User: A tyrosine on a helix near the end of the chain marks this site on an AMP-binding enzyme C-terminal domain-containing protein.

The target: MTSRKKDLLIINGRNHDPQTVEWAAAEVPGLRKGNVVAFTRPGRTTEEVVIVAELRGGHAATVARQVRGHIQTKLSLPVAEVLLLVPGELPKTSSGKVRRSRTRQHYLEGTLHGGVLQAK

The starting nanobody: EVQLVESGGGLVQAGGSLRLSCAASGSTSSIDRMGWYRQAPGKQRVVVASIFSSGGTYYSNSVKGRFTISRDNAKNTVYLQMNSLKPEDTAVYYCWLILEDYIKYWGQGTQVTVSS

Predicted complex (target, then binder):
């Protein structure tokens, strides 16, 4: 069974499964599997990875730094931004599954407001 | 506090061009991204374009290929070059920015009116 092409993160010509990135990020204390999304934003020369997650524990700035470092170490993948939200702020389906495409749209439009706990 | 000052709006014929600018002043030590929204009469405010600190840009589908966003980081200024204007582009255009601490600001808006 092949992965859907539209879901792949293509960074410097390499394919990354967004779920792999999301699961790796959820290994960081303070995040939980199923409450993390990974997608790309436009960059000058390549697409750039963005991670958005609900913060379930720990200090926001510390958790964000740990996520960035963990993804770089485990996946050799630079992360342009980690956004941590108040629990419940990620768009979800009626079954509770996070909506990656909707979250990316809100991010690009600058409408992930009210719930953002940290940036850096 | 950050203040945003928009300029460049006005009345223009369909097919014409306008260039909007927006200067940010005040506590602007670290701007993450800048952009433009617009709000047409009786409609919800919608995104037009965004530009990230890295230089990457995002456009709504309705303006792709006609509008160009750019920024001058030294002046904390964002620009919107609007070409091939249509009556549907008539709106109040709001500049906005987000600092690295995710505080969002926007300006008073500038009217753009495109007549046929």
């Amino acid at each position: 069974m092949t992965s859907r092409k539209k879901d792949l993160l293509i960074i410097n010509g390499r394919n990354h499964d967004p779920q792999t990135v999301e699961w790796a990020a959820a290994e960081v204390p303070g995040l939980r599997k199923g409450n993390v999304v990974a997608f790309t934003r436009p960059g000058r020369t390549t697409e750039e990875v963005v991670i958005v997650a609900e913060l379930r524990g720990g200090h926001a700035a510390t958790v964000a730094r740990q996520v960035r470092g963990h993804i770089q170490t485990k996946l050799s993948l630079p992360v342009a931004e980690v956004l941590l939200l108040v629990p419940g702020e990620l768009p979800k389906t009626s079954s509770g599954k996070v909506r990656r495409s909707r979250t990316r749209q809100h991010y690009l439009e600058g409408t992930l407001h009210g719930g953002v706990l940290q940036a850096k | 506090e950050v203040q945003l000052v928009e300029s460049g709006g006005g009345l223009v014929q369909a097919g014409g061009s306008l260039r909007l600018s927006c200067a940010a002043s005040g506590s602007t030590s670290s701007i993450d991204r800048m952009g433009w929204y617009r709000q047409a009469p009786g409609k919800q405010r919608v995104v037009v374009a965004s530009i990230f600190s890295s230089g990457g840009t995002y456009y709504s589908n309705s303006v792709k290929g006609r509008f160009t966003i750019s920024r001058d980081n030294a002046k904390n200024t964002v620009y919107l070059q609007m070409n091939s204007l249509k009556p549907e582009d008539t709106a109040v255009y709001y500049c906005w920015l987000i600092l690295e601490d995710y505080i969002k600001y926007w300006g008073q808006g500038t009217q753009v009116t495109v007549s046929s």

How do they meet?

Reply: Every structure and binding effect here is computed, not measured. Numbering is sequential along each chain. The binder's R33 and F52 lie against that tyrosine, the target's Y107, while framework residues Y37 and V47 meet E109. CDR2 also reaches the target's R44 and E48, and CDR3 covers L83.

User: The first trial makes two binder replacements, S54N and E100M. S54 in CDR2 hydrogen-bonds to the target's R44 and E48; E100 in CDR3 grazes A119 and K120. What happens?

Reply: Predicted affinity holds about level, so the start remains the incumbent, the best design so far. N54 bonds to E48 and the P42 backbone, while M100 finds no steady partner. Asparagine can apparently replace serine as a hydrogen-bond donor.

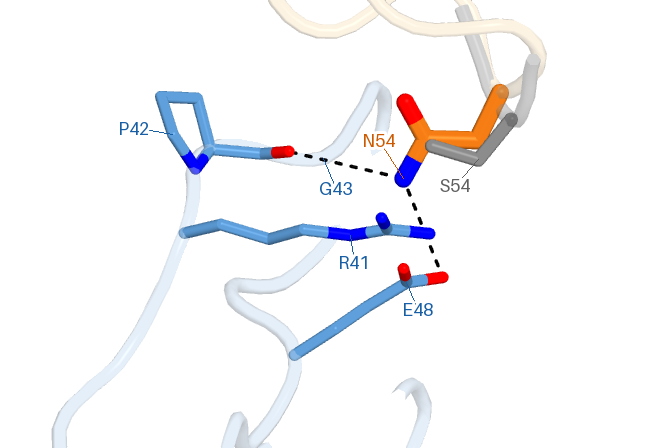
S54N near target R41, P42 and E48, with the old side chain gray, the new orange and target residues blue. In every panel, a dashed line is a polar contact in that particular model; the description keeps to bonds found in a majority of the models.

User: What about R33Y? This CDR1 arginine forms a salt bridge with the target's E81, lies against Y107 and hydrogen-bonds to its backbone.

Reply: Predicted affinity decreases sharply, and no reliable pose emerges. Tyrosine probably cannot replace a long, positively charged hydrogen-bond donor.

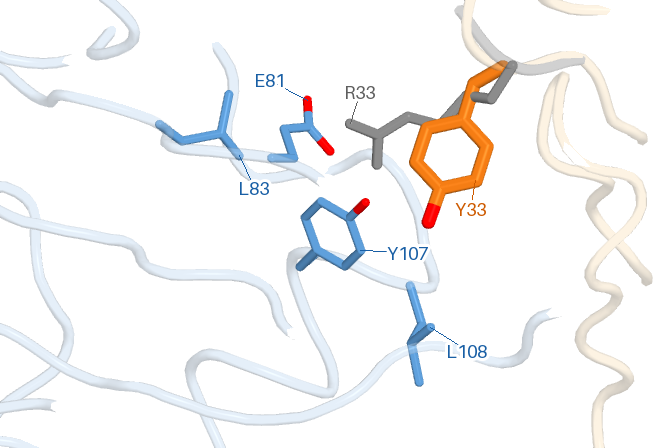
R33Y, overlaid on the earlier pose, near target E81 and Y107.

User: Next come F52D and Y102W. F52 in CDR2 rests on the target's R41, Y107 and L108; Y102 in CDR3 on E81, L83, V116 and A119.

Reply: The pair is predicted to impair binding severely, leaving the pose uncertain. A carboxylate probably suits that largely hydrophobic patch poorly, though tryptophan may contribute.

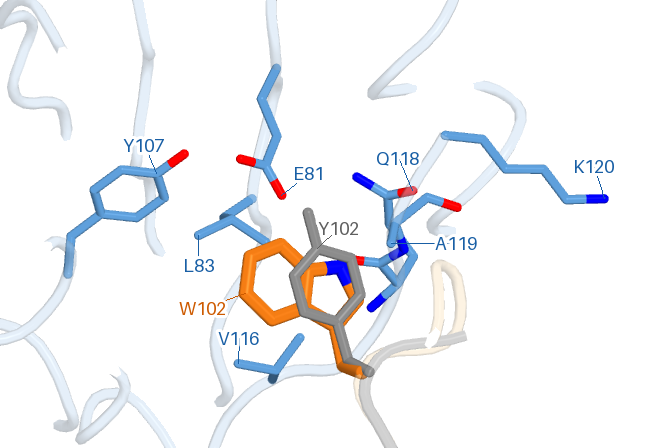
Y102W, overlaid on the earlier pose, near target E81, L83 and V116.

User: And R33Y with I98Q? R33 engages the target's E81 and Y107; I98 in CDR3 has no steady contact.

Reply: This scores far below the incumbent, without a dependable pose. R33Y does that alone, so glutamine evidently offers no rescue.

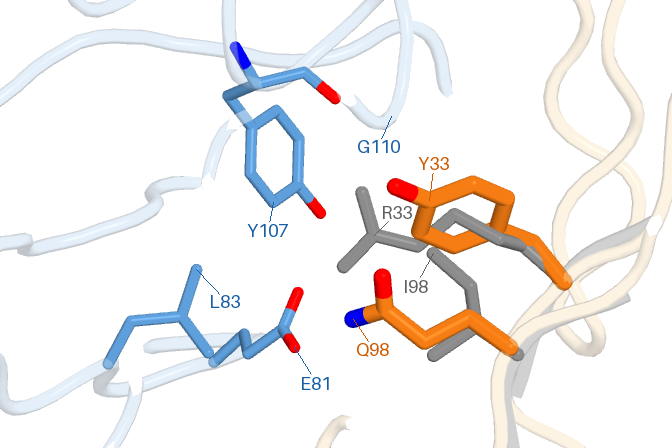
R33Y and I98Q, overlaid on the earlier pose, near target Y107 and G110.

User: How does F52L fare, changing the ring that contacts the target's R41, Y107 and L108?

Reply: Predicted affinity decreases steeply, and the binder has no convincing placement. Hydrophobicity alone seems insufficient; the patch probably needs a broad, flat ring.

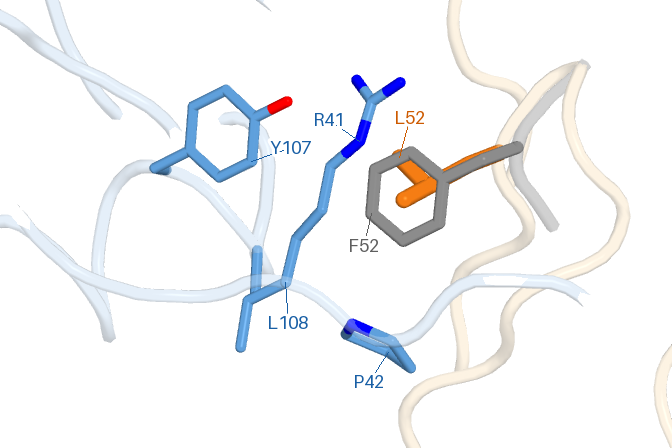
F52L near target R41, Y107 and L108.

User: What does R33L do to the arginine beside the target's E81 and Y107?

Reply: It is predicted to impair binding greatly, with no trustworthy pose. Like tyrosine, leucine offers packing without charge, suggesting that arginine's polar tip matters.

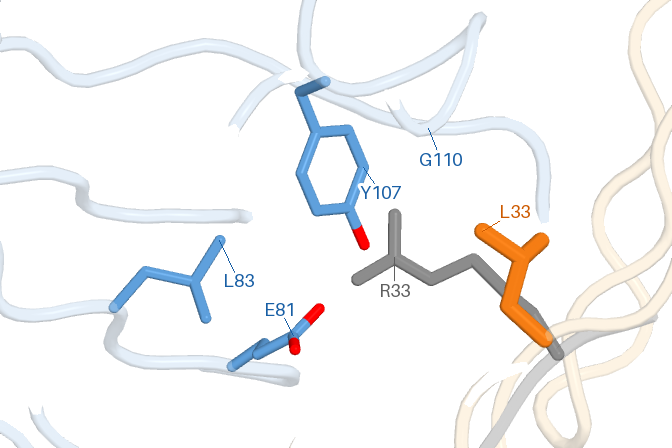
R33L, overlaid on the earlier pose, near target E81 and Y107.

User: Then I103N, at a CDR3 position with no steady target contact?

Reply: Predicted affinity increases, making this the incumbent. N103 has no steady contact either, and the model loses the R33–E81 salt bridge and the S50–L108 and Y58–Q105 hydrogen bonds (binder residues first). The contacts don't explain the gain.

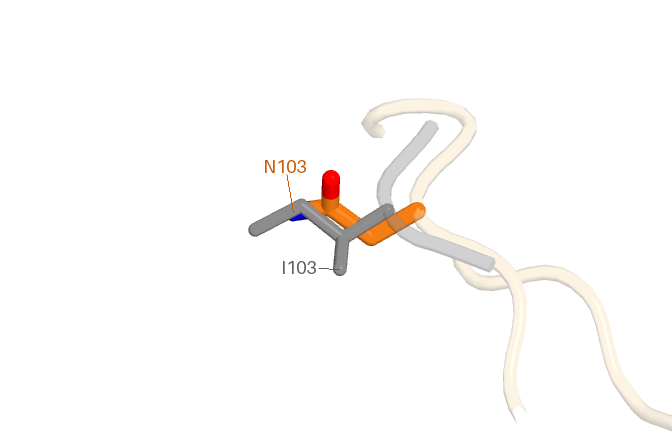
I103N, with no target residue close enough to draw.

User: Now S54W and K104Y. S54 hydrogen-bonds to the target's E48, and K104 in CDR3 to the G110 backbone.

Reply: Together they score far below the incumbent, and the pose is unresolved. Tryptophan may be too bulky beside E48, but the two effects cannot be separated.

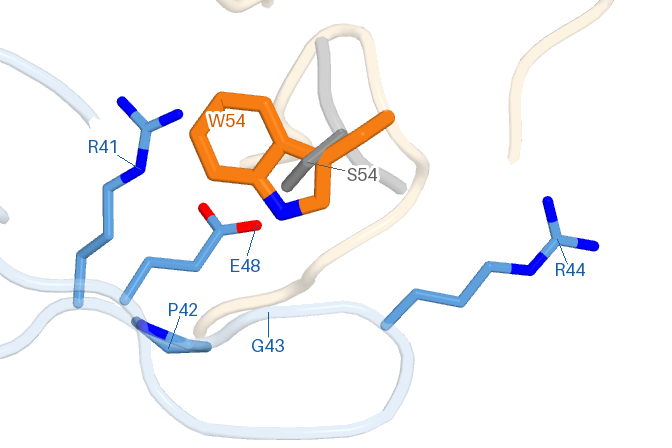
S54W, overlaid on the earlier pose, near target P42, R44 and E48.

User: What of S54T and Y102R, where serine bonds to the target's E48 and tyrosine rests on L83?

Reply: Predicted affinity barely moves, and the incumbent stays. T54 keeps the E48 bond, while R102 forms a salt bridge with E81 and lies against L83 and V116. Each plausibly preserves its predecessor's role.

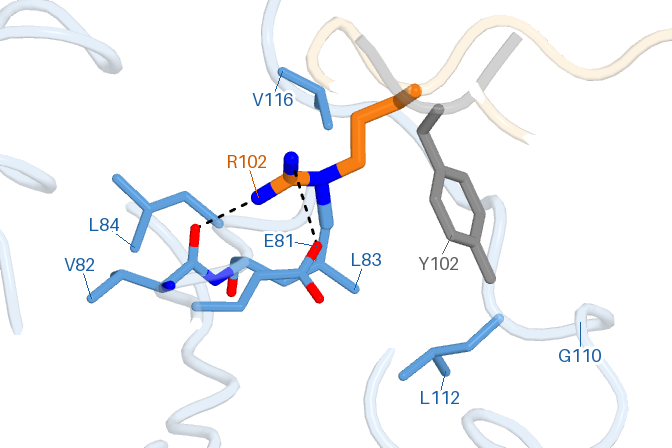
Y102R near target E81, L83 and V116.

User: Consider F52L, G56S and Y58K, all in CDR2. F52 covers the target's R41, Y107 and L108, G56 skims P42 through R44, and Y58 leans on L108.

Reply: Predicted affinity decreases heavily, with no credible pose. F52L could account for that alone, so little is learned about the others.

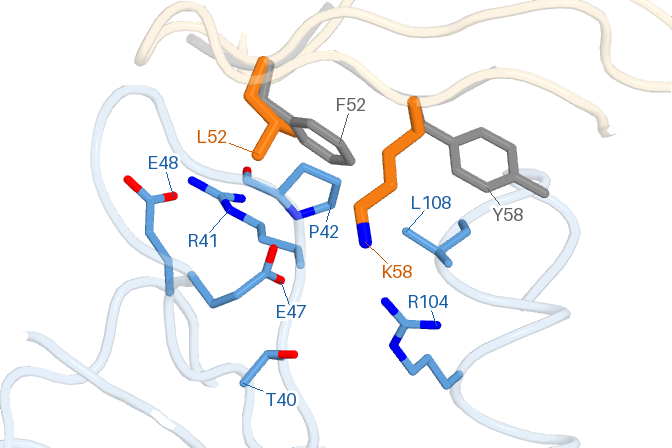
F52L and Y58K, overlaid on the earlier pose, near target R41 and L108.

User: And R33F, Y58D and I98V? R33 holds the target's Y107, Y58 contacts L108, and I98 brushes G110.

Reply: The variant scores far below the incumbent and has no reliable placement. Removing arginine is the likeliest cause, though aspartate beside hydrophobic L108 may add to it.

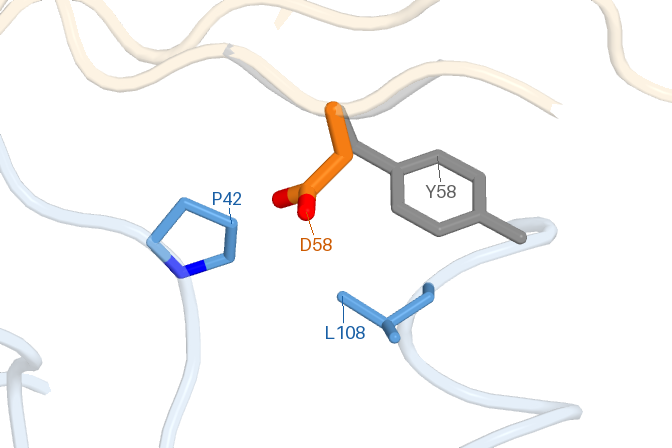
Y58D, overlaid on the earlier pose, near target P42 and L108.

User: How about D32N with T57A? D32 in CDR1 forms a salt bridge with the target's R41 but sits near the like-charged E81. T57 in CDR2 grazes P42.

Reply: These are predicted to improve binding, and both carry forward. N32 only brushes E81, and A57 still grazes P42. The binder's S50 and S54 regain hydrogen bonds to L108 and R44. Relieving repulsion may outweigh losing the salt bridge, although neither replacement is isolated.

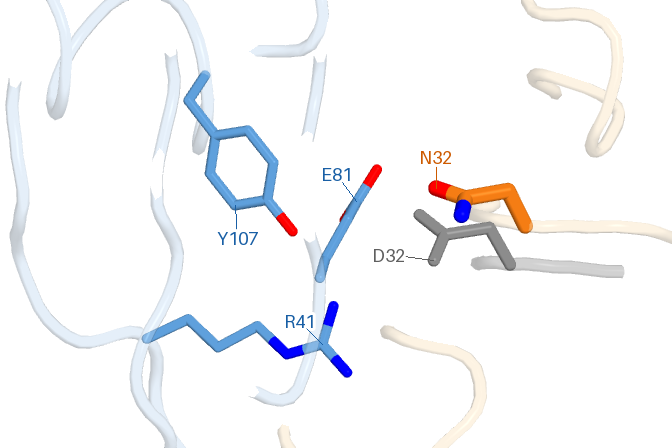
D32N near target R41, E81 and Y107.

User: Next, S54H and G55N. S54 bonds to the target's R44 and E48, while neighbouring G55 lightly touches R44.

Reply: Predicted affinity decreases greatly. H54 bonds to the P42 backbone and lies against G43 and R44, but the E48 bond is gone, and N55 has no steady contact. That lost bond, or glycine's lost flexibility, could be responsible.

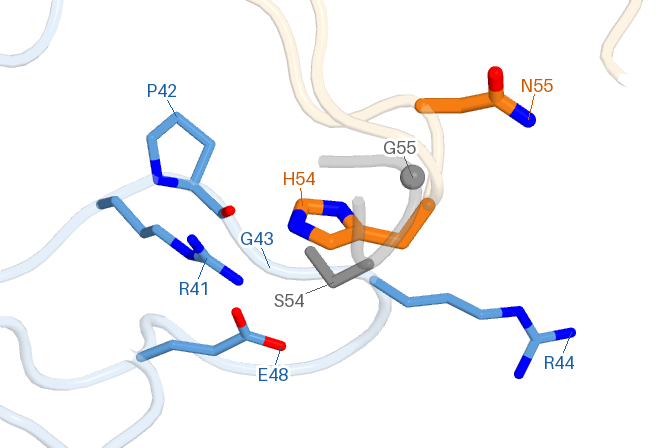
S54H and G55N near target P42, R44 and E48.

User: What about S54D and A57P? Serine again bonds to the target's R44 and E48, and alanine skims P42.

Reply: They score below the incumbent. D54 puts negative charge beside E48, P57 still skims P42, and the binder's S50 loses its L108 bond. Repulsion is a likely cause, though proline may also strain CDR2.

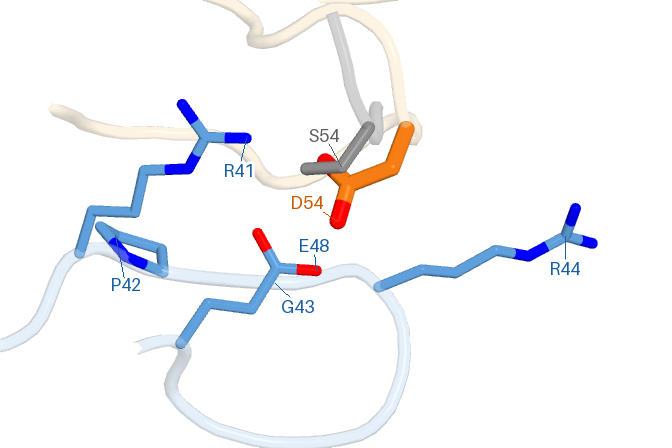
S54D near target R44 and E48.

User: Take S53H, L99G and K104L. S53 in CDR2 brushes the target's R41, L99 in CDR3 has no steady contact, and K104 bonds to the G110 backbone.

Reply: Predicted affinity increases, and all three join the incumbent. L104 rests on the target's H113, while H53 still only brushes R41 and G99 has no steady partner. The binder's N32 now bonds to R41 and contacts E81, and R33 gains the L112 backbone. CDR3 may settle more snugly, but the credit cannot be divided.

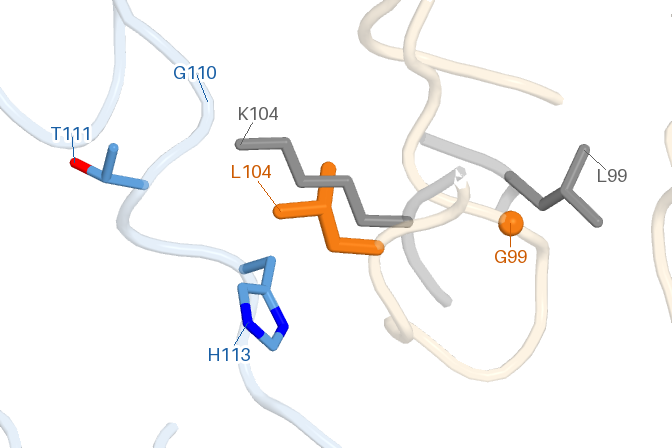
K104L and L99G near target G110, T111 and H113.

User: And R33K, Y58L and I98V? R33 engages the target's E81, Y107 and L112; Y58 bonds to Q105 and leans on L108; I98 rests on G110 and H113.

Reply: This combination is predicted to impair binding severely, leaving no dependable pose. Lysine keeps the charge but may not reproduce arginine's spread of hydrogen bonds. The other replacements also shrink contacting side chains, so the cause is uncertain.

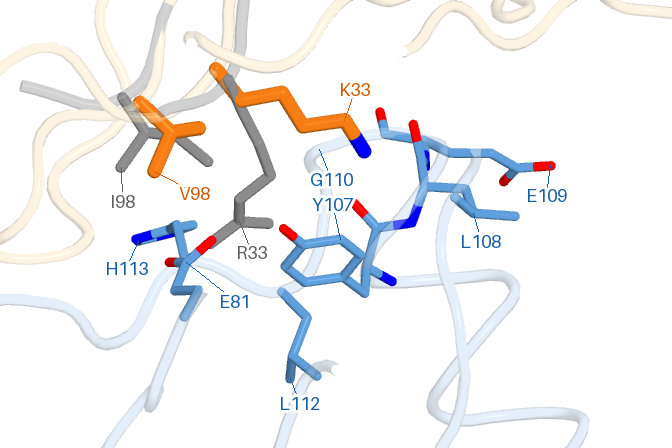
R33K and I98V, overlaid on the earlier pose, near target E81, Y107 and H113.

User: Which design is best overall?

Reply: The one carrying D32N, S53H, T57A, L99G, I103N and K104L. It scores far above the start, with a confidently predicted interface.

Its sequence: EVQLVESGGGLVQAGGSLRLSCAASGSTSSINRMGWYRQAPGKQRVVVASIFHSGGAYYSNSVKGRFTISRDNAKNTVYLQMNSLKPEDTAVYYCWLIGEDYNLYWGQGTQVTVSS

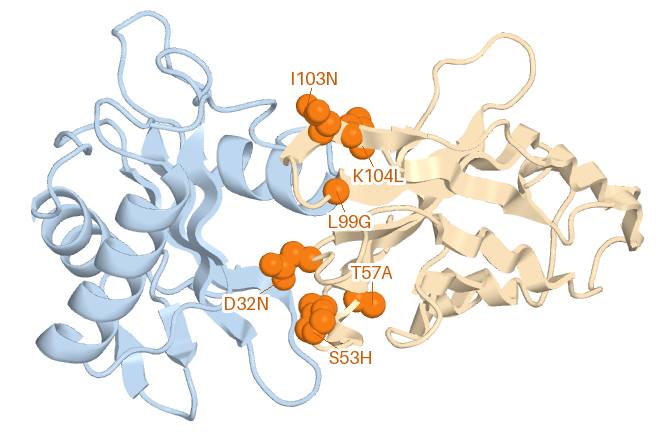
The final complex, target pale blue and binder pale orange, with side chains that differ from the start as orange spheres.

User: What does this target want from a binder?

Reply: The predictions favor arginine at binder position 33, for the target's E81 and the Y107 and L112 backbones, and phenylalanine at 52, covering R41, P42, Y107 and L108. Every variant replacing either scores far lower.

Less firmly, since these changes come in combinations, they favor neutral asparagine at 32, between R41 and E81, a small neutral donor at 54 for E48, and leucine at 104 against H113. Asparagine at 103 helps for unclear reasons, and position 102 accepts tyrosine or arginine over L83. The binder's Y37, V47, S50, Y58, W96 and I98 line the target's stretch from Q105 to H113, though none is tested alone.

The predictions argue against acidic side chains beside the target's E48 or E81, bulky rings at binder position 54, and any trade of R33 or F52 for a side chain that is merely hydrophobic.